Mutating a minibinder against a Tenacibaculum glyoxalase

The surface this binder covers on a Tenacibaculum glyoxalase is mostly helical, with lysines and arginines interspersed among hydrophobic and polar side chains. The binder is a 71-residue miniprotein with two helices. Every structure and every effect on binding described here comes from computation, not experiment.

The target, possibly one domain of the protein: MDNKKLSIRPALNLSSTIPIEDFQNRTLRPILKLQHSFILQMAAFFCSKQKVALSNIKEKEYEKVIAGILKKNIPSRNQLIGGIVGHFTVSEFLFYEKHDTEINKRILAMIEKKIRENQLAIKKIKQTNHDNSTKN

The starting binder: DEEEEEDEEEEELLEKLFELWDQLDKVWDKLYDAQESDNPDDDEEEEKYLKEYQELWREVQEIFEELDELQ

Each mutant is built on the reference, the best design so far, and compared with it. Mutations always refer to the binder. The first reference is the starting binder, which cannot be placed on the target with confidence.

When W28Y, L50R and W57Y are applied, contact with the target should strengthen. A defined pose appears. On helix 1, Y28 rests against target L12, N25 and R29. On helix 2, R50 hydrogen-bonds to the backbone of target N13, and Y57 lies against target I18 and E21. More polar side chains may suit this mixed surface, though no single mutation can take the credit. This mutant becomes the reference.

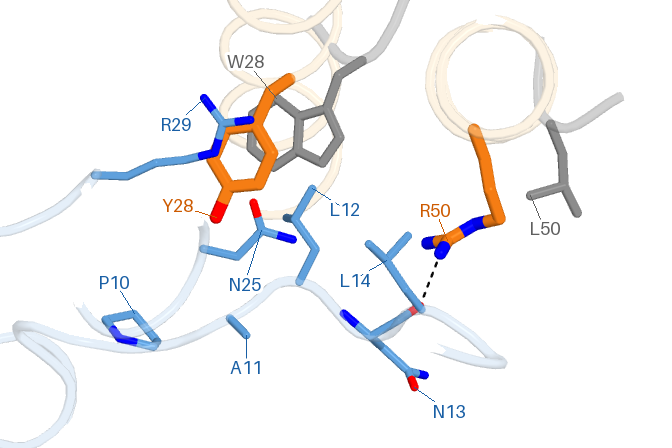
W28Y and L50R near target L12, N13, N25 and R29, with old side chains gray, new ones orange and target residues blue. The close-ups each come from a single predicted structure, whose polar contacts are dashed; only those that persist from model to model count as bonds in the text.

The form with Q54P and Y57A is predicted to perform worse than the reference, and its pose becomes uncertain. Q54 only grazes target S15, but proline tends to disrupt a helix, and alanine removes the ring that covers target I18 and E21. Either could be responsible.

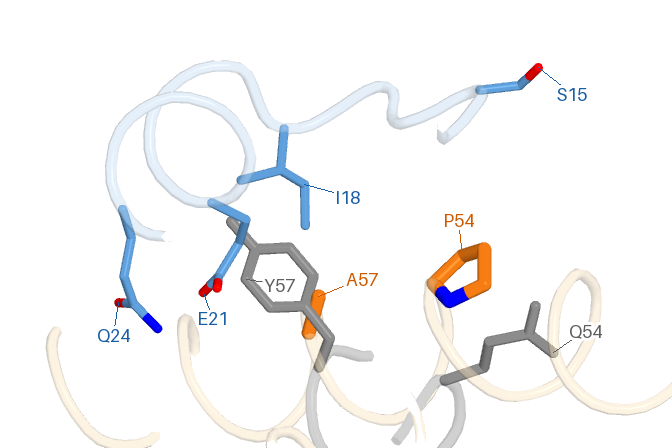
Y57A and Q54P near target S15, I18, E21 and Q24.

Next is the binder carrying F64E, which is computed to underperform the reference by a wide margin. F64, on helix 2, lies against target E102, and the mutant has no reliable pose. Placing one carboxylate beside another probably causes repulsion.

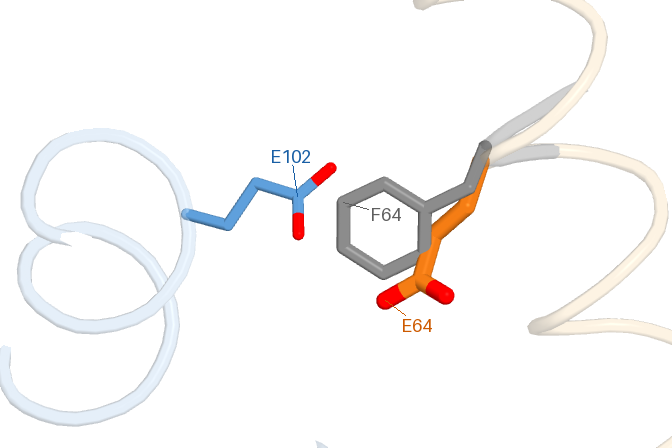
F64E laid onto the earlier pose, beside target E102.

Adding L24Y, D25L and Y32K to helix 1 should make binding much weaker. No dependable pose remains. L24 and Y32 make only glancing contact, with target Q24 and L12 respectively, whereas D25 forms salt bridges with target R29 and R106. Losing that acid is a likely cause, although a bulky tyrosine at 24 could also interfere.

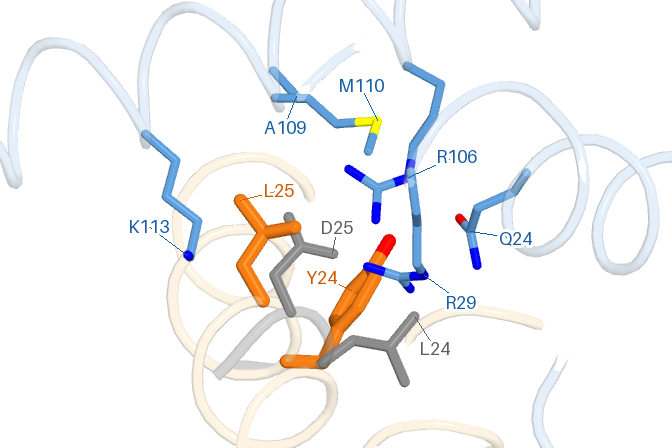
D25L and L24Y laid onto the earlier pose, near target Q24, R29, R106 and K113.

With W21Y and E36D, predicted binding is about unchanged. W21 sits against target K105, R106 and A109, and tyrosine keeps R106 and A109. Binder F64 picks up target K105 and binder Y53 gains a hydrogen bond to target Q24, perhaps compensating. Neither acid at 36 makes lasting contact. A tie leaves the reference in place.

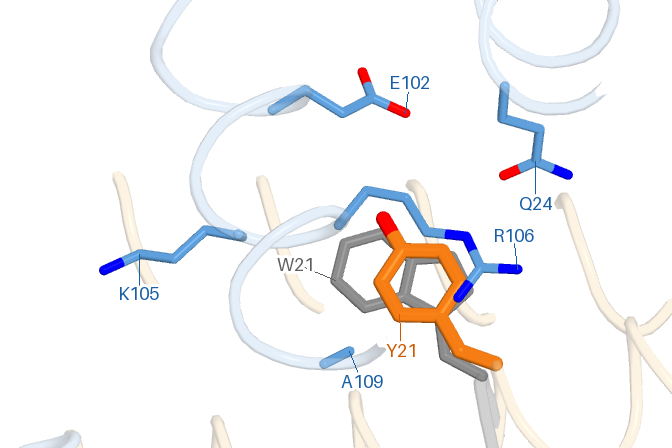
W21Y near target K105, R106 and A109.

The form with L14I, D22S and L24M is expected to bind less well than the reference. It has no clear pose. In the reference, binder L14 leans on target K105, while D22 lies against target K113 and pairs with R116. Serine gives up that salt bridge, which may outweigh relief from the like charge of target E117, but the other mutations could contribute too.

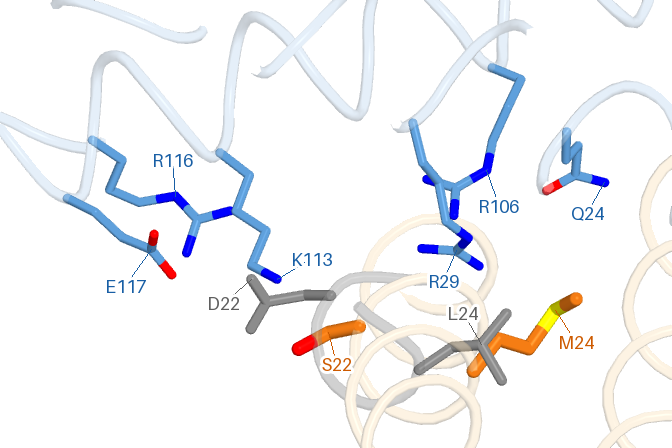
D22S and L24M near target Q24, K113, R116 and E117.

The binder carrying Y53L roughly matches the reference in predicted binding. Y53 lies on target L14 and hydrogen-bonds to target E21 and N25, while leucine just brushes E21. The pose shifts, bringing binder Y28 and L31 onto target L14. They may make up for the missing ring.

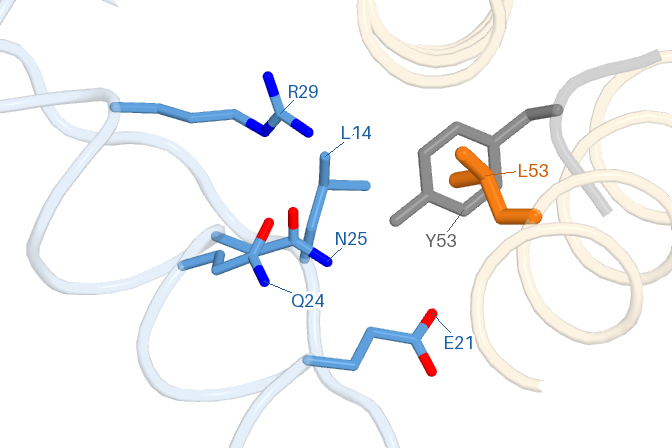
Y53L near target L14, E21 and N25.

Adding L24Q should make little difference to binding. Where leucine hardly reaches the target, glutamine hydrogen-bonds to target E21 and R29. However, the binder moves and loses packing on target K105 and A109, so gains and losses appear to cancel.

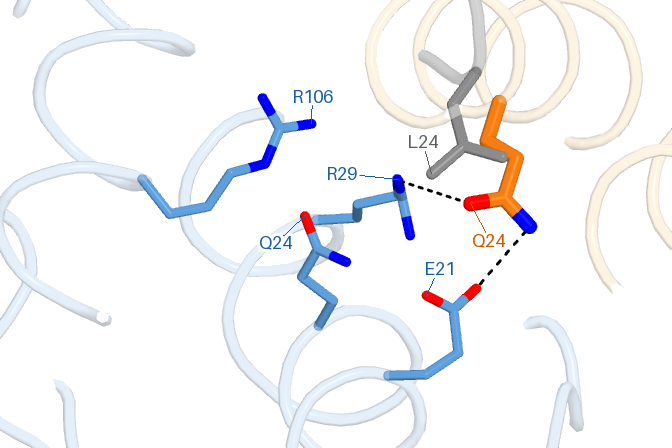
L24Q near target E21, Q24 and R29.

When L31I is applied, contact with the target should stay about as strong. Position 31 and binder Y28 both move from target L12 to target L14, exchanging one hydrophobic partner for a similar one.

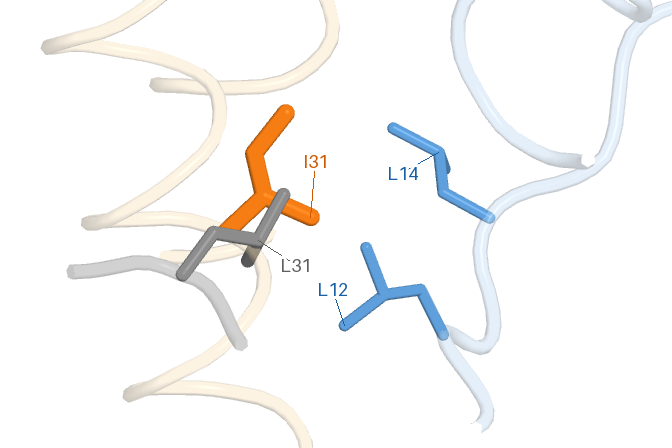
L31I near target L12 and L14.

The Y32K form is predicted to perform better than the reference. Tyrosine only skims target L12 and lysine has no persistent partner, so the contacts do not explain the gain. Y32K is carried forward. Its effect alone suggests that the earlier loss with L24Y, D25L and Y32K came from position 24 or 25.

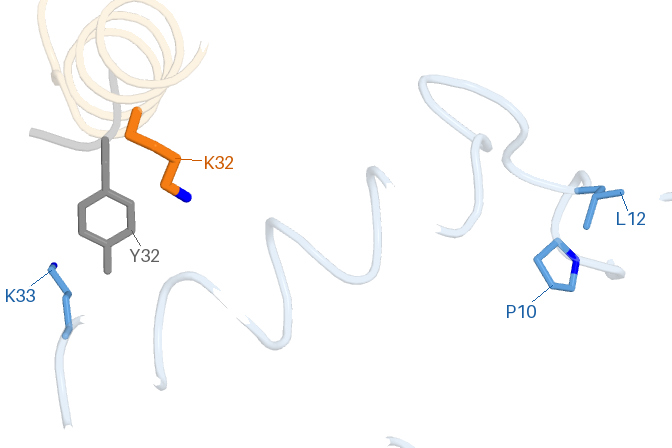
Y32K near target P10, L12 and K33.

Carrying E11K, the binder is computed to underperform the new reference. E11, early in helix 1, packs against target K71 and forms a salt bridge with it. Lysine keeps neither interaction, probably because the positive charges repel, and binder F18 also loses target L108.

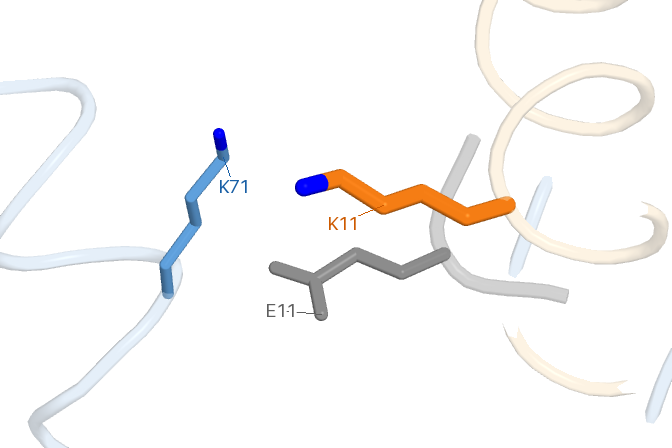
E11K beside target K71.

Adding F18L, D22Y and Y53S should weaken binding greatly. The mutant has no trustworthy pose. Leucine shrinks the side chain covering target L108 and A109, tyrosine at 22 cannot form the salt bridge to target R116, and serine is probably too short for Y53's hydrogen bonds to target E21, Q24 and N25. Their shares of the loss cannot be separated.

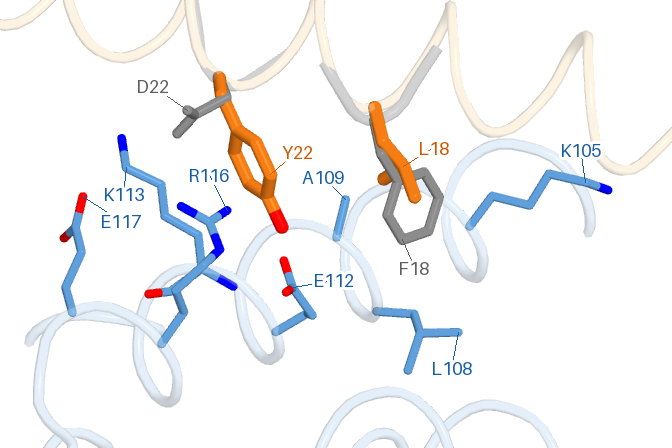
F18L and D22Y laid onto the earlier pose, near target L108, A109 and R116.

When Y28N is applied, contact with the target should weaken. The tyrosine rests on target N25 and R29, whereas asparagine finds no stable partner. The binder shifts, with its L14 leaving target K105 and its F18 leaving target L108. The ring seems to help hold helix 1 in position.

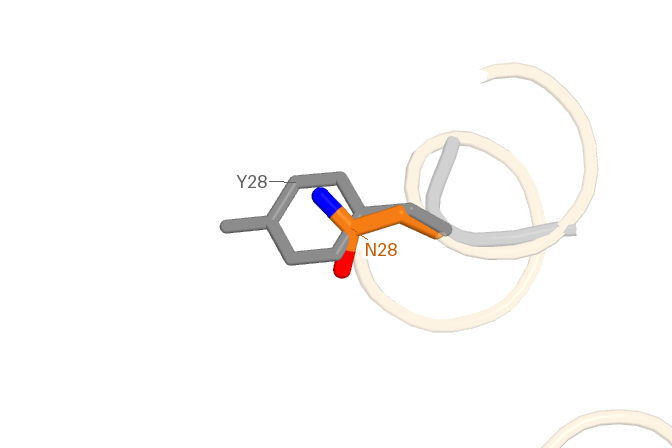
Y28N with the old binder laid onto the new pose, and no target residue close enough to draw.

The form with F18L, D22Q and Q61L is predicted to perform far worse than the reference. Its placement is unresolved. Q61 scarcely meets target I18, so suspicion falls on the ring over target L108 and A109 and the acid facing target R116. Neither has been changed alone, so this remains an inference.

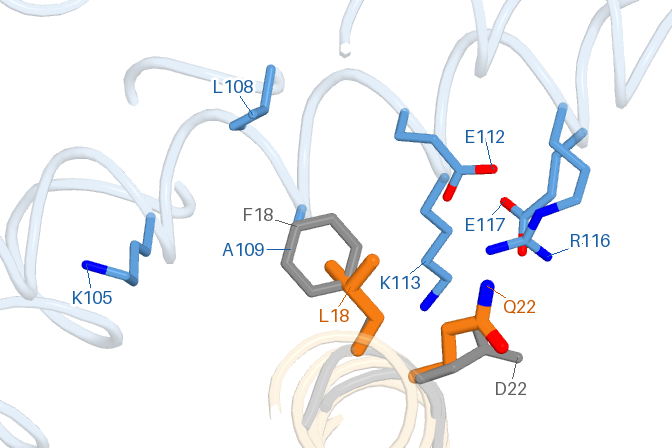
D22Q and F18L laid onto the earlier pose, near target L108, A109 and R116.

The binder carrying W21F falls short of the reference in predicted binding. Phenylalanine keeps target K105 and R106 but loses A109, and in the shifted pose binder D25 no longer pairs with target R106. Since tyrosine was tolerated alongside E36D, a longer aromatic side chain with a polar group may fit this partly charged site better.

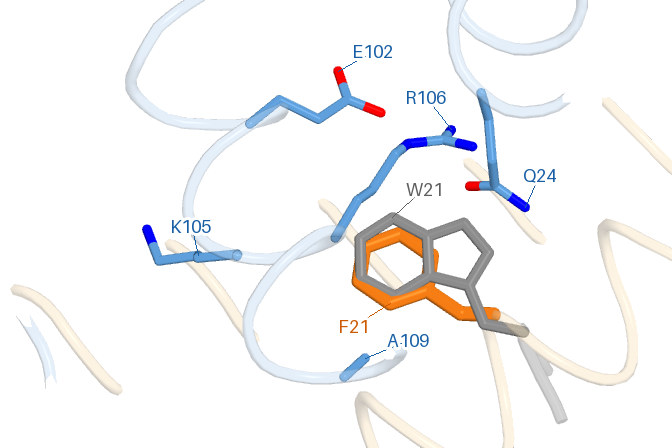
W21F near target K105, R106 and A109.

Adding E11A and F64S should make binding much tighter. A11 gives up the salt bridge to target K71 but nestles against K71 and K72. S64 trades the phenylalanine's contact with target E102 for packing and a hydrogen bond with K105. The pose shifts, so that binder E8 pairs with target K72, binder E10 pairs with target R77, and binder L14 moves onto target K71.

Small side chains may let the helices settle more favorably, though neither mutation is tested alone. The earlier losses with E11K and F64E now look more like charge repulsion than a need for the original residues. This mutant becomes the reference.

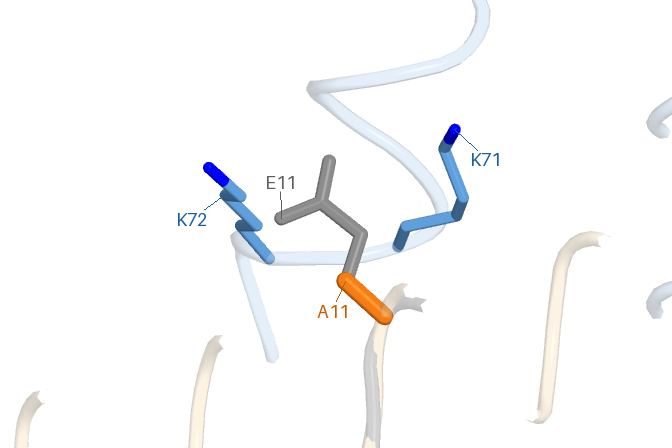
E11A near target K71 and K72, with the old binder laid onto the new pose.

With F18Y, Y57Q and Q61E, contact with the target should weaken sharply. No convincing pose is found. F18 now sits among target K71, L108, A109 and E112, where an added hydroxyl may not fit. Glutamine at 57 removes a ring that covers target I18 and hydrogen-bonds to target E102. Q61 has no regular partner, making its role harder to judge.

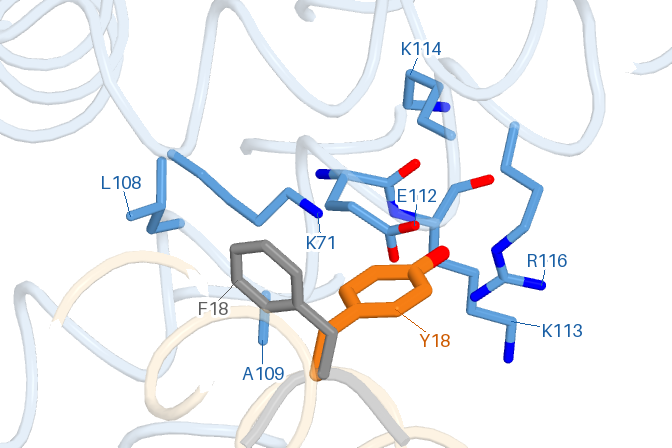
F18Y laid onto the earlier pose, near target K71, L108, A109 and E112.

The form with L17Y, W21F and L67M is expected to perform far worse than the reference. Locally it looks reasonable: Y17 keeps target K105 and adds A109 and a hydrogen bond to E102, F21 retains the tryptophan's partners and adds target M110, and M67 stays on target K105. But the pose shifts, breaking salt bridges from binder E8 to target K72 and from binder D25 to target R106, and pulling binder F18 off target K71. Those losses may outweigh the new contacts.

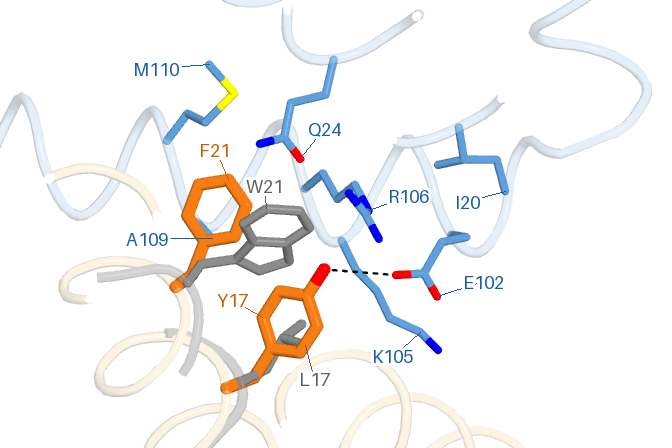
W21F and L17Y near target Q24, E102, K105, R106, A109 and M110.

The best design overall is the E11A and F64S mutant, which also carries W28Y, L50R, W57Y and Y32K. It has a confidently modelled interface and is predicted to bind far better than the start.

Its sequence: DEEEEEDEEEAELLEKLFELWDQLDKVYDKLKDAQESDNPDDDEEEEKYRKEYQELYREVQEISEELDELQ

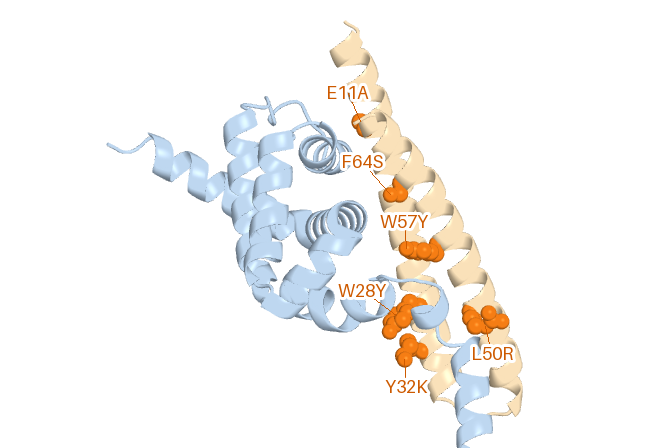
The final complex, with the target pale blue, the binder pale orange and side chains that differ from the start as orange spheres.

Against this target, the predictions favor an aromatic center flanked by acids. On helix 1, binder F18 covers target L108 and A109, W21 lies on target Q24, R106 and A109, and Y28 meets target L14 and N25. On helix 2, binder Y53 and Y57 cover target I18 and hydrogen-bond nearby, although position 53 tolerated leucine in an earlier pose. Among the binder's acids, E8, E10 and E15 pair with target K72, R77 and K71 respectively, D22 with target R116, D25 with target R29, R106 and K113, and D68 with target K105.

The predictions also favor small, neutral residues at binder positions 11 and 64, taken together, and lysine over tyrosine at 32, while 24 and 31 allow some variation. They argue against lysine at 11, glutamate at 64, phenylalanine at 21 and asparagine at 28. On the less direct evidence of combined mutations, they also discourage replacing binder F18, D22, D25 or Y57.